# Side chains at the interface of a PqqD minibinder

The target is the pyrroloquinoline quinone biosynthesis peptide chaperone PqqD from Roseobacteraceae.

Target sequence: MSADGQPQRLIVTGDMALALPRHVQLRYNKPREMWLLLAPERVLTPDPIAVVVLEKCDGAKSLHDIAVELSETYAAPVERIEADVIDMMQDLADKGFLTRTEAP

Starting binder sequence: SIFERFTVNSSEEEFRRASEQFFREINQAIRELEREVEETGSEEAEYERKFLLEVRDNGKEALKKGDKRRLVKTFKVFDLYI

This is the structural model for those sequences.
């Protein structure tokens, strides 16, 4: 919380573990044949790559670790993938679809 | 969407009927997930149950405040969920 009481923007970094808040559901919609991010009064159609990343966001695995897994799948440099993952997750966090999990 | 246009232009009776149908259906979906959690311990079902509780609470608040726009958006989300 900032000094003036306004909500502070979450700045996404590679060492963070992220998760969907309990009020957000990632769901495949069969009639429309697409993935949707659902909140109680909003809907978003995530990029297909973002879906792959979000499925790995379990609140324990860091974005760096996710990037390492993806680099093995896509045979691409970890640093490039991590930067792209951070950008995608930052966008979703700015829209209110992600939260940082608290460390134990 | 067609859903938004229908609800916005609907009579008060049609809007009330749609609200009643929404709560009936979401309560049924919640009960089904509660049963699945009890029978299997599924973490996915528990997560879905918590999500639907949030959707239902949002709908209840919107109805209490007479916020028709918010309620229509809530209906849309549930429709896309199922």
């Amino acid at each position: 919380m900032s000094a003036d009481g306004q909500p502070q923007r979450l700045i996404v970094t590679g060492d963070m573990a992220l998760a969907l808040p309990r009020h957000v559901q990632l769901r495949y919609n069969k009639p429309r044949e697409m993935w949707l991010l659902l909140a109680p009064e909003r809907v978003l159609t995530p990029d297909p790559i973002a879906v792959v990343v979000l499925e790995k966001c379990d609140g324990a695995k860091s974005l760096h670790d996710i990037a390492v897994e993806l680099s093995e799948t896509y045979a691409a440099p970890v640093e490039r993938i991590e930067a792209d993952v951070i950008d995608m997750m930052q966008d979703l966090a700015d829209k209110g679809f992600l939260t940082r999990t608290e460390a134990p | 969407s067609i859903f938004e246009r229908f609800t916005v232009n609907s009579s008060e009776e049609e809007f009330r009927r749609a609200s009643e149908q929404f709560f009936r259906e979401i309560n049924q979906a919640i009960r089904e997930l509660e049963r699945e959690v009890e029978e299997t311990g599924s973490e996915e079902a528990e997560y879905e149950r918590k999500f639907l509780l949030e959707v239902r609470d949002n709908g209840k608040e919107a109805l209490k405040k007479g916020d028709k726009r918010r309620l229509v958006k809530t209906f849309k989300v549930f429709d896309l969920y199922i």

Every structure and every effect on binding described here is a computed prediction, and none has been measured.

## The binder's second and third helices

Round 1 takes the starting binder as the reference and puts proline in place of Phe51 and glutamate in place of Val55. The variant is predicted to associate with PqqD far less readily, so the reference stands. Both positions lie in the binder's second helix, where Phe51 rests against target residues His23, Val24, Gln25, Leu38 and Ala39, and Val55 against target Pro40. The variant cannot be placed reliably on the target. Proline tends to break helices and glutamate brings charge to a nonpolar contact, so either could be responsible.

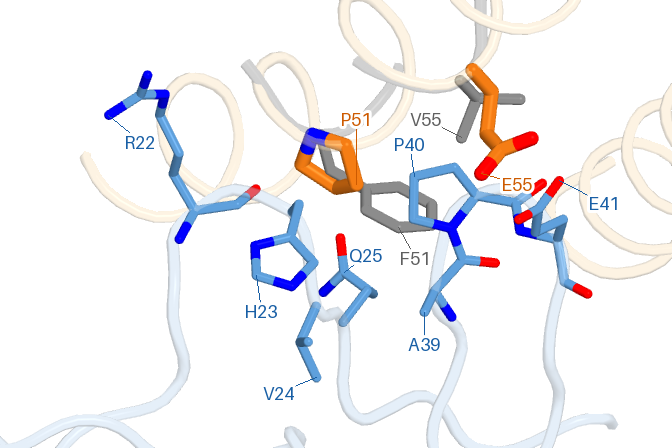
Proline in place of Phe51 and glutamate in place of Val55, laid onto the earlier pose, with old side chains gray, new ones orange and target residues, including His23, Gln25 and Pro40, blue. These views use one predicted model apiece and draw its polar contacts as dashes; the discussion ignores those that don't recur across predictions.

In round 2, phenylalanine in place of Tyr81, in the third helix, yields a binder predicted to be tighter, and it becomes the reference. Like tyrosine, phenylalanine lies against target Arg27 and Leu38 and makes a backbone hydrogen bond to Arg27, but it also reaches target Gln25. Elsewhere, binder Asn58 gains contact with target Glu41. A hydroxyl is costly to bury without a partner, and removing it may let the ring settle more comfortably.

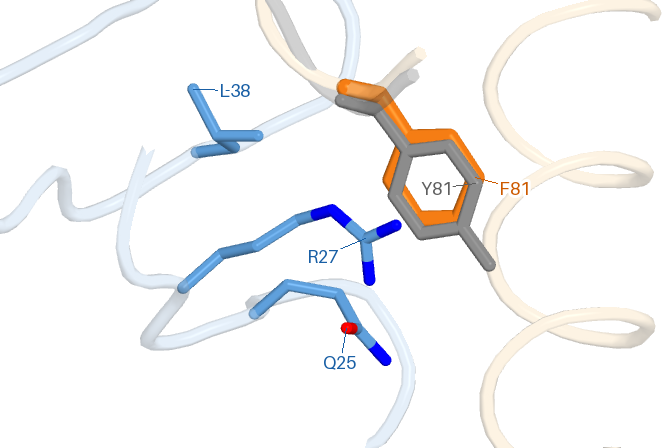
Phenylalanine in place of Tyr81, with target Gln25, Arg27 and Leu38.

Round 3 tries isoleucine in place of Glu54, in the second helix. This variant is expected to bind about as well as the reference and is not kept. Glutamate forms a salt bridge with target Arg22 and touches target His23, whereas isoleucine leans on both without pairing charges. Binder Asn58 also loses its hold on target Glu41. The new nonpolar contact may roughly repay what is given up.

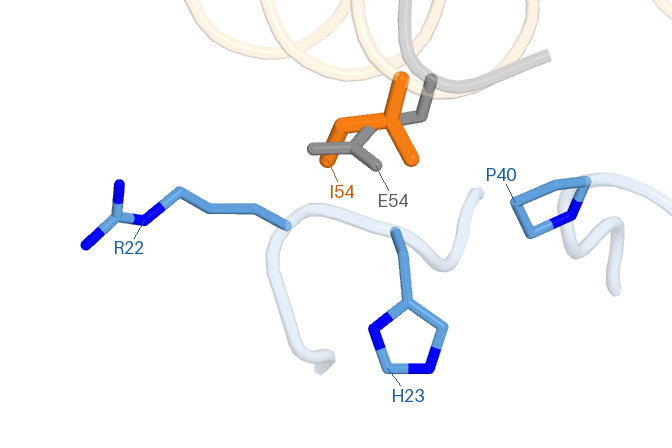
Isoleucine in place of Glu54, with target Arg22, His23 and Pro40.

Round 4 combines threonine in place of Phe51 with leucine in place of Thr74. The variant is predicted to associate far less readily than the reference, and both substitutions are dropped. Thr74, in the binder's third helix, only grazes target Pro40 and Glu41, while Phe51 covers a broad patch. Losing the ring is a plausible cause, but there is no dependable model of the new complex, and this round cannot separate the substitutions.

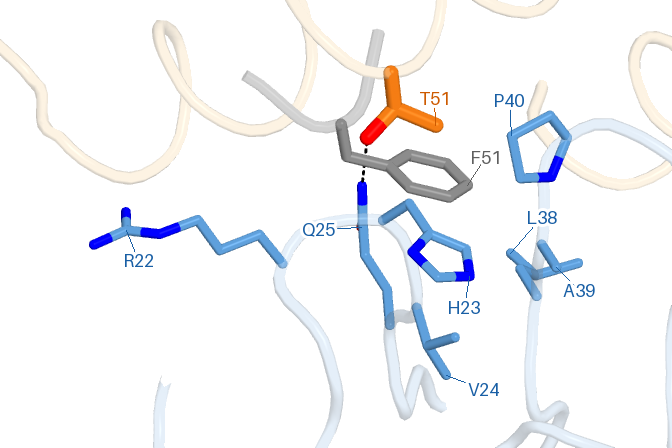
Threonine in place of Phe51, with target His23, Val24, Gln25, Leu38 and Ala39.

In round 5, tyrosine in place of Glu54 yields tighter predicted binding and is carried forward. The salt bridge to target Arg22 gives way to packing against Arg22 and its neighbour His23. The gain comes even though binder Asn58 loses its hydrogen bond to target Glu41 and binder Val77 leaves target Arg42. Isoleucine touches the same partners without benefit, so shape may be what matters: an aromatic ring suits the flat groups of arginine and histidine.

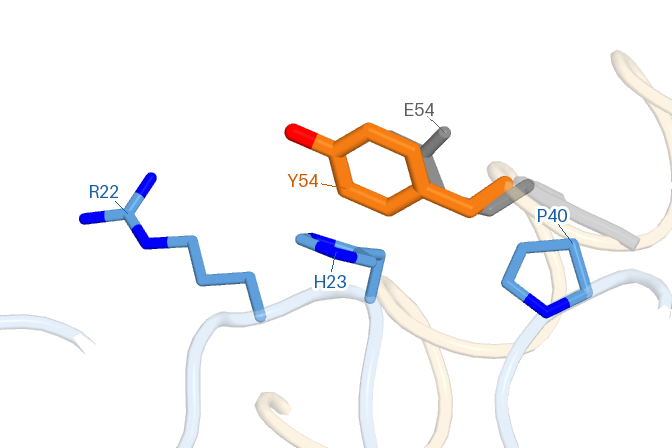
Tyrosine in place of Glu54, with target Arg22, His23 and Pro40.

## The third helix beside target Arg32 and Glu41

Round 6 puts lysine in place of Leu80. The variant is expected to bind far less tightly than the reference, so leucine stays. Leucine nestles among target Leu36, Leu38, Val43 and Arg32, with a backbone hydrogen bond to target Asn29. Lysine keeps that bond and still meets Leu36 and Val43, but it loses Leu38 and brings a positive charge close to Arg32. Repulsion and a poorer nonpolar fit probably outweigh the contacts that binder Asn58 and Val77 regain.

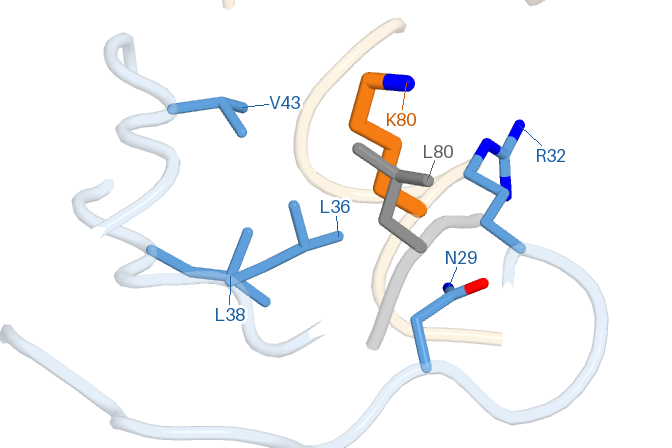
Lysine in place of Leu80, with target Asn29, Arg32, Leu36, Leu38 and Val43.

In round 7, the variant with arginine in place of Lys73 is predicted to associate about as readily as the reference, which is retained. Lysine simply rests against target Glu41. Arginine does so too, adding a salt bridge and a hydrogen bond to that residue's backbone. These additions bring no clear benefit, perhaps because polar groups must give up favorable contacts with water in order to pair.

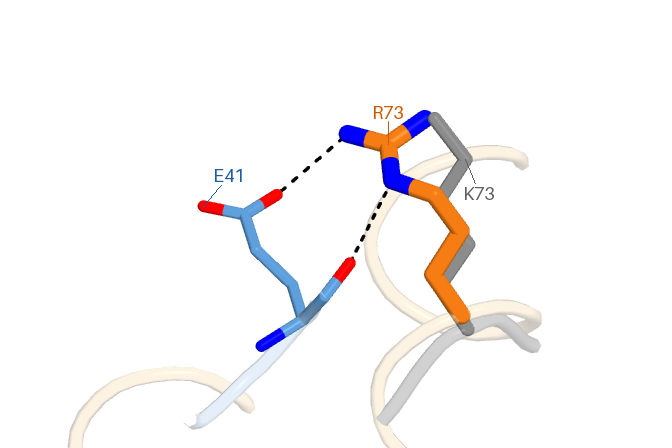
Arginine in place of Lys73, with target Glu41.

## The target's Arg22 loop and the adjoining strand

In round 8, arginine in place of Tyr47, in the second helix, yields a binder modelled as tighter, and it becomes the reference. Tyrosine lies against target Arg22 and hydrogen bonds to the backbone of target Pro21 and Val24. Arginine gives all this up and merely brushes target Gln25, while binder Asn58 recovers its hydrogen bond to target Glu41. The contacts do not explain the improvement.

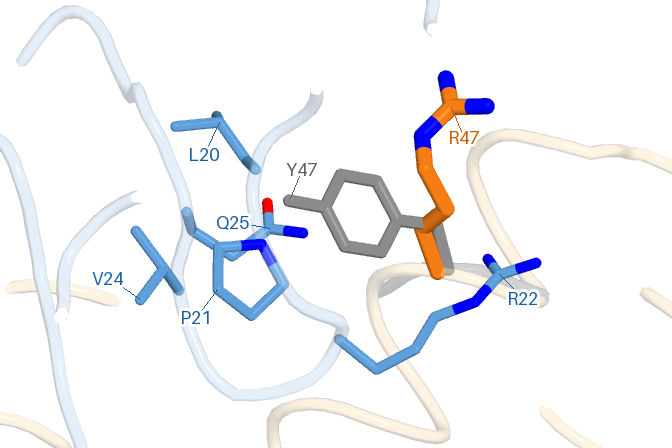
Arginine in place of Tyr47, with target Pro21, Arg22, Val24 and Gln25.

Round 9 introduces leucine in place of Phe6 and aspartate in place of Lys50. The variant is expected to bind more tightly than the reference, and both are carried forward. Position 6, in a binder loop, has no lasting contact with the target before or after. In the second helix, Lys50 hardly reaches target Arg22, whereas aspartate sits against it and forms a salt bridge. Binder Asn58 again loses its hydrogen bond. Exchanging a like charge for an opposite one is an appealing explanation, but neither substitution is tested alone.

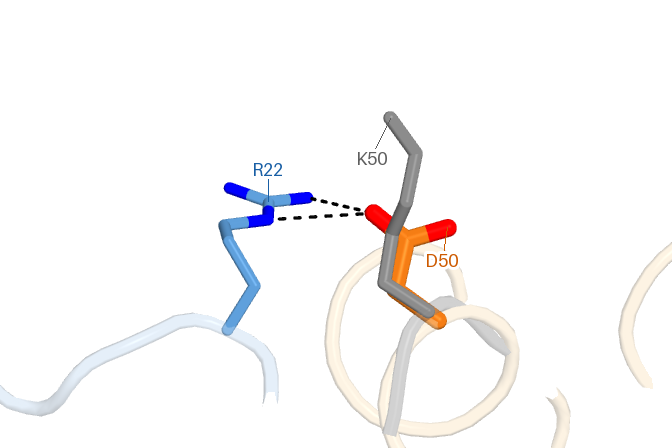
Aspartate in place of Lys50, with target Arg22.

Round 10 puts glutamine in place of Phe81. This variant is predicted to associate less readily than the reference and is set aside. Glutamine still touches target Arg27 and Leu38, but loses the contact with target Gln25 and the backbone hydrogen bond to Arg27. A flexible polar side chain probably covers this stretch of the target's strands less well than a flat nonpolar ring.

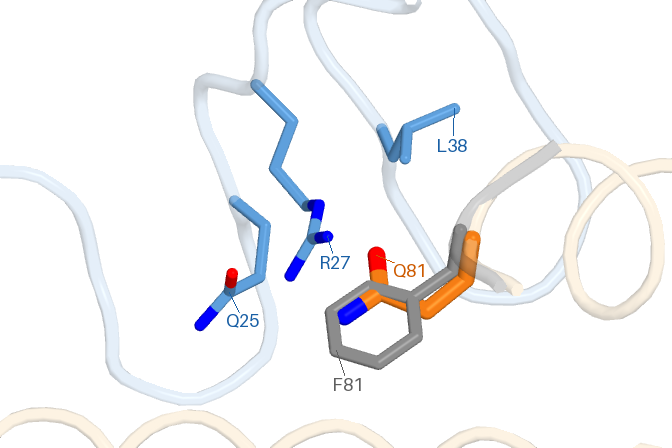
Glutamine in place of Phe81, with target Gln25, Arg27 and Leu38.

## Around target Arg22 and Glu41

In round 11, aspartate in place of Glu46 and lysine in place of Arg70 yield a binder predicted to be about equivalent to the reference, and neither is kept. Glu46, in the second helix, only skims target Arg22, while aspartate makes a salt bridge and a backbone hydrogen bond with it. Binder Glu43 pairs with that arginine too. In the third helix, Lys70 still touches target Glu41 but lacks the salt bridge of Arg70, and binder Val77 loses target Ala39. The gains and losses may cancel.

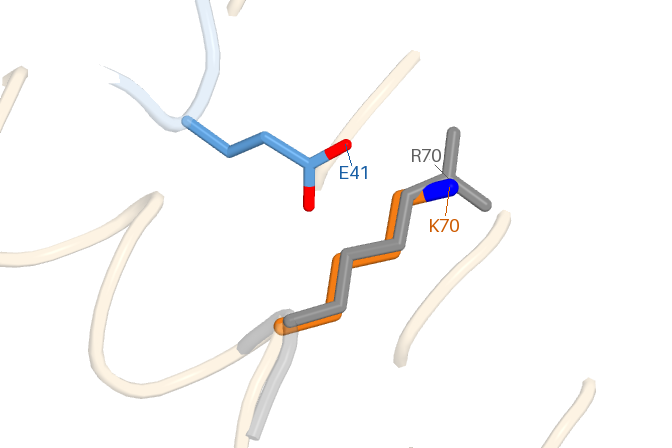
Lysine in place of Arg70, with target Glu41.

Round 12 pairs aspartate in place of Glu46 with methionine in place of Thr74. The variant is expected to bind less tightly, so the reference stands. Binder Asp46 and Glu43 again pair with target Arg22, and methionine presses on target Pro40 and Glu41, which threonine scarcely reaches. However, binder Asn58 loses target Pro40, and binder Val77 loses target Ala39 and Glu41. The longer side chain may crowd out its neighbours, although methionine is not tested by itself.

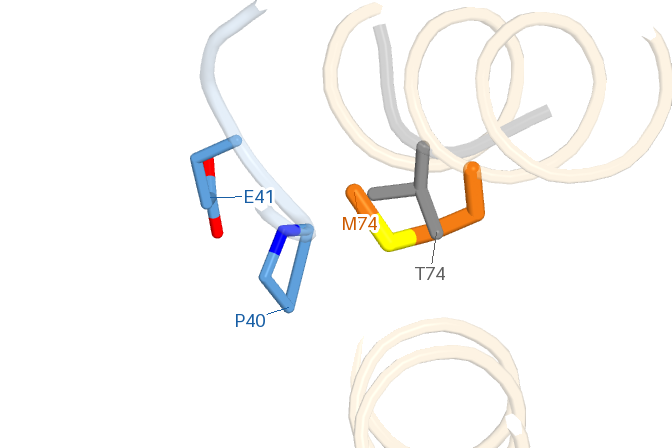
Methionine in place of Thr74, with target Pro40 and Glu41.

In round 13, the variant with histidine in place of Tyr54 is predicted to associate about as readily as the reference, and tyrosine stays. Both rings lie against target Arg22 and His23. This fits the reading of round 5: a flat ring seems useful here, and it need not have tyrosine's size or hydroxyl.

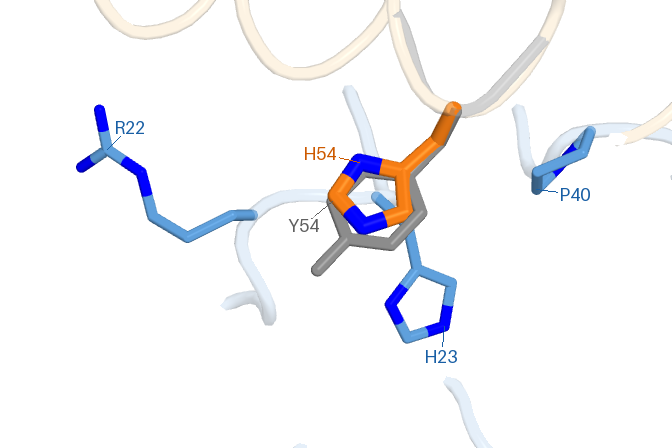
Histidine in place of Tyr54, with target Arg22, His23 and Pro40.

## The target's strands and their flanking loops

In round 14, alanine in place of Phe51 yields a binder predicted to be far looser, and it is discarded. Alanine reaches only target Gln25, giving up the ring's contacts with target His23, Val24, Leu38 and Ala39. Binder Val77 loses Ala39 as well. Unlike rounds 1 and 4, this round isolates position 51, and it suggests that the interface depends heavily on filling this space.

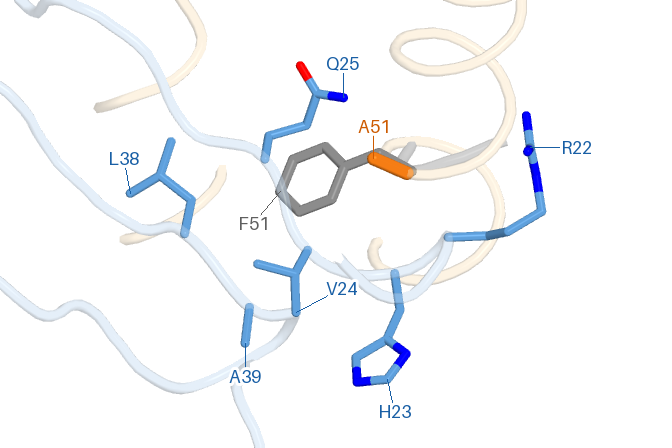
Alanine in place of Phe51, with target His23, Val24, Gln25, Leu38 and Ala39.

Round 15 tries arginine in place of Glu46. The variant is expected to bind about as well as the reference and is not adopted. Glutamate has only a glancing contact with target Arg22, and arginine finds no stable partner on the target. Binder Asn58 regains its hydrogen bond while binder Val77 loses target Ala39. Tolerance of a full charge reversal suggests that position 46 contributes little.

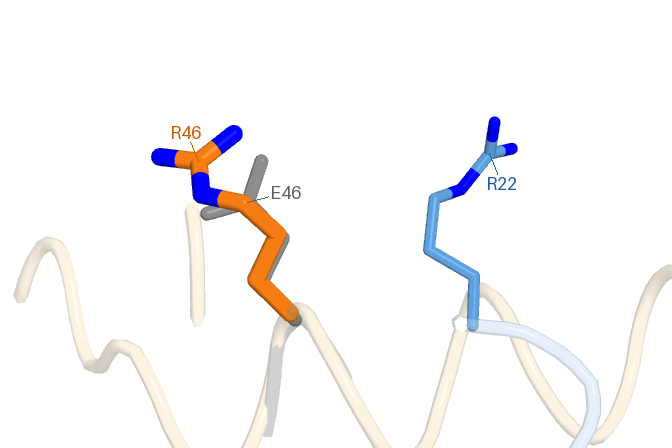
Arginine in place of Glu46, with target Arg22.

Round 16 puts leucine in place of Phe51. The variant is predicted to associate far less readily than the reference, so phenylalanine stays. Leucine retains target His23 and Gln25 but misses target Val24, Leu38 and Ala39, the nonpolar part of the patch. Packing also lapses between binder Arg70 and target Glu41, and between binder Phe81 and target Gln25. Being hydrophobic is apparently not enough here without the ring's reach and breadth.

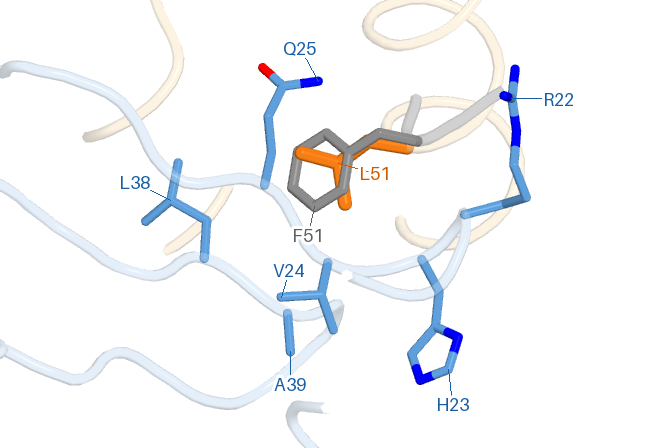
Leucine in place of Phe51, with target His23, Val24, Gln25, Leu38 and Ala39.

In round 17, arginine in place of Lys73, now applied to the current reference, yields a binder computed to be about equivalent, and lysine is retained. Both side chains rest against target Glu41, and the extra polar bonds of round 7 do not appear. With or without those bonds, the predictions show no real preference between these positive residues.

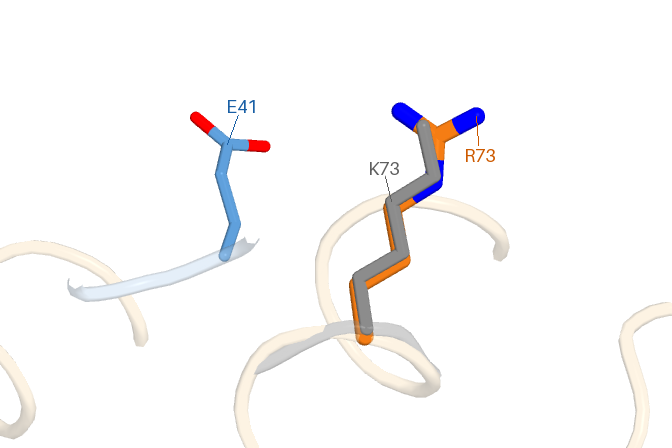
Arginine in place of Lys73, with target Glu41.

Round 18 puts leucine in place of Phe81. The variant is expected to bind less tightly than the reference and is not kept. Leucine touches only target Arg27, losing the backbone hydrogen bond to it and the contacts with target Gln25 and Leu38. Nearby, binder Leu80 loses target Leu38 and binder Val77 loses target Ala39. Since polar glutamine and nonpolar leucine both fall short, the ring's shape probably matters.

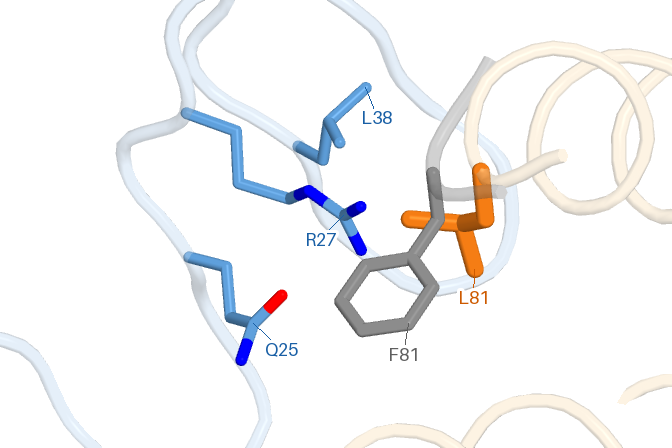
Leucine in place of Phe81, with target Gln25, Arg27 and Leu38.

## The interface as a whole

The best design is the reference established in round 9, which has a confidently modelled interface and is predicted to bind far better than the starting binder. It carries leucine in place of Phe6, arginine in place of Tyr47, aspartate in place of Lys50, tyrosine in place of Glu54 and phenylalanine in place of Tyr81.

Final binder sequence: SIFERLTVNSSEEEFRRASEQFFREINQAIRELEREVEETGSEEAERERDFLLYVRDNGKEALKKGDKRRLVKTFKVFDLFI

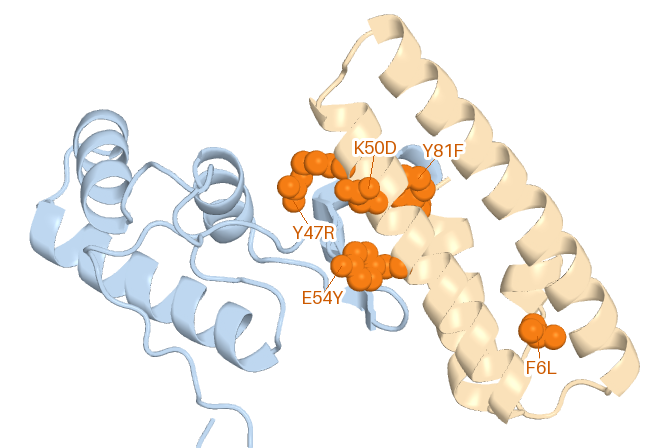
The whole final complex, with the target pale blue, the binder pale orange and the side chains that differ from the start as orange spheres.

The predictions favor a binder that covers the strands of PqqD with large nonpolar side chains at positions 51, 80 and 81. Position 51 calls for phenylalanine, spanning the target from His23, Val24 and Gln25 across to Leu38 and Ala39. Leucine suits position 80, against target Leu36, Leu38 and Val43. At position 81, against target Gln25, Arg27 and Leu38, phenylalanine is preferred to tyrosine, glutamine and leucine.

Around this core, they favor a ring at binder position 54, beside target Arg22 and His23, and arginine over tyrosine at position 47, for reasons that remain unclear. Binder Asp50 complements target Arg22, though its benefit is seen only together with Leu6. The best design also retains binder Glu48 paired with target Arg27, binder Arg70 paired with target Glu41, and binder Val55 and Val77 against target Pro40, none of which is tested alone. Binder positions 46 and 73 accept arginine with little predicted effect.

The predictions argue against shrinking either phenylalanine at 51 or 81, against a positive charge at position 80 beside target Arg32 and, less certainly, against proline in the second helix or extra bulk at position 74. They consistently favor keeping the nonpolar core well filled, whereas an added salt bridge or hydrogen bond at the edge is no assurance of tighter predicted binding.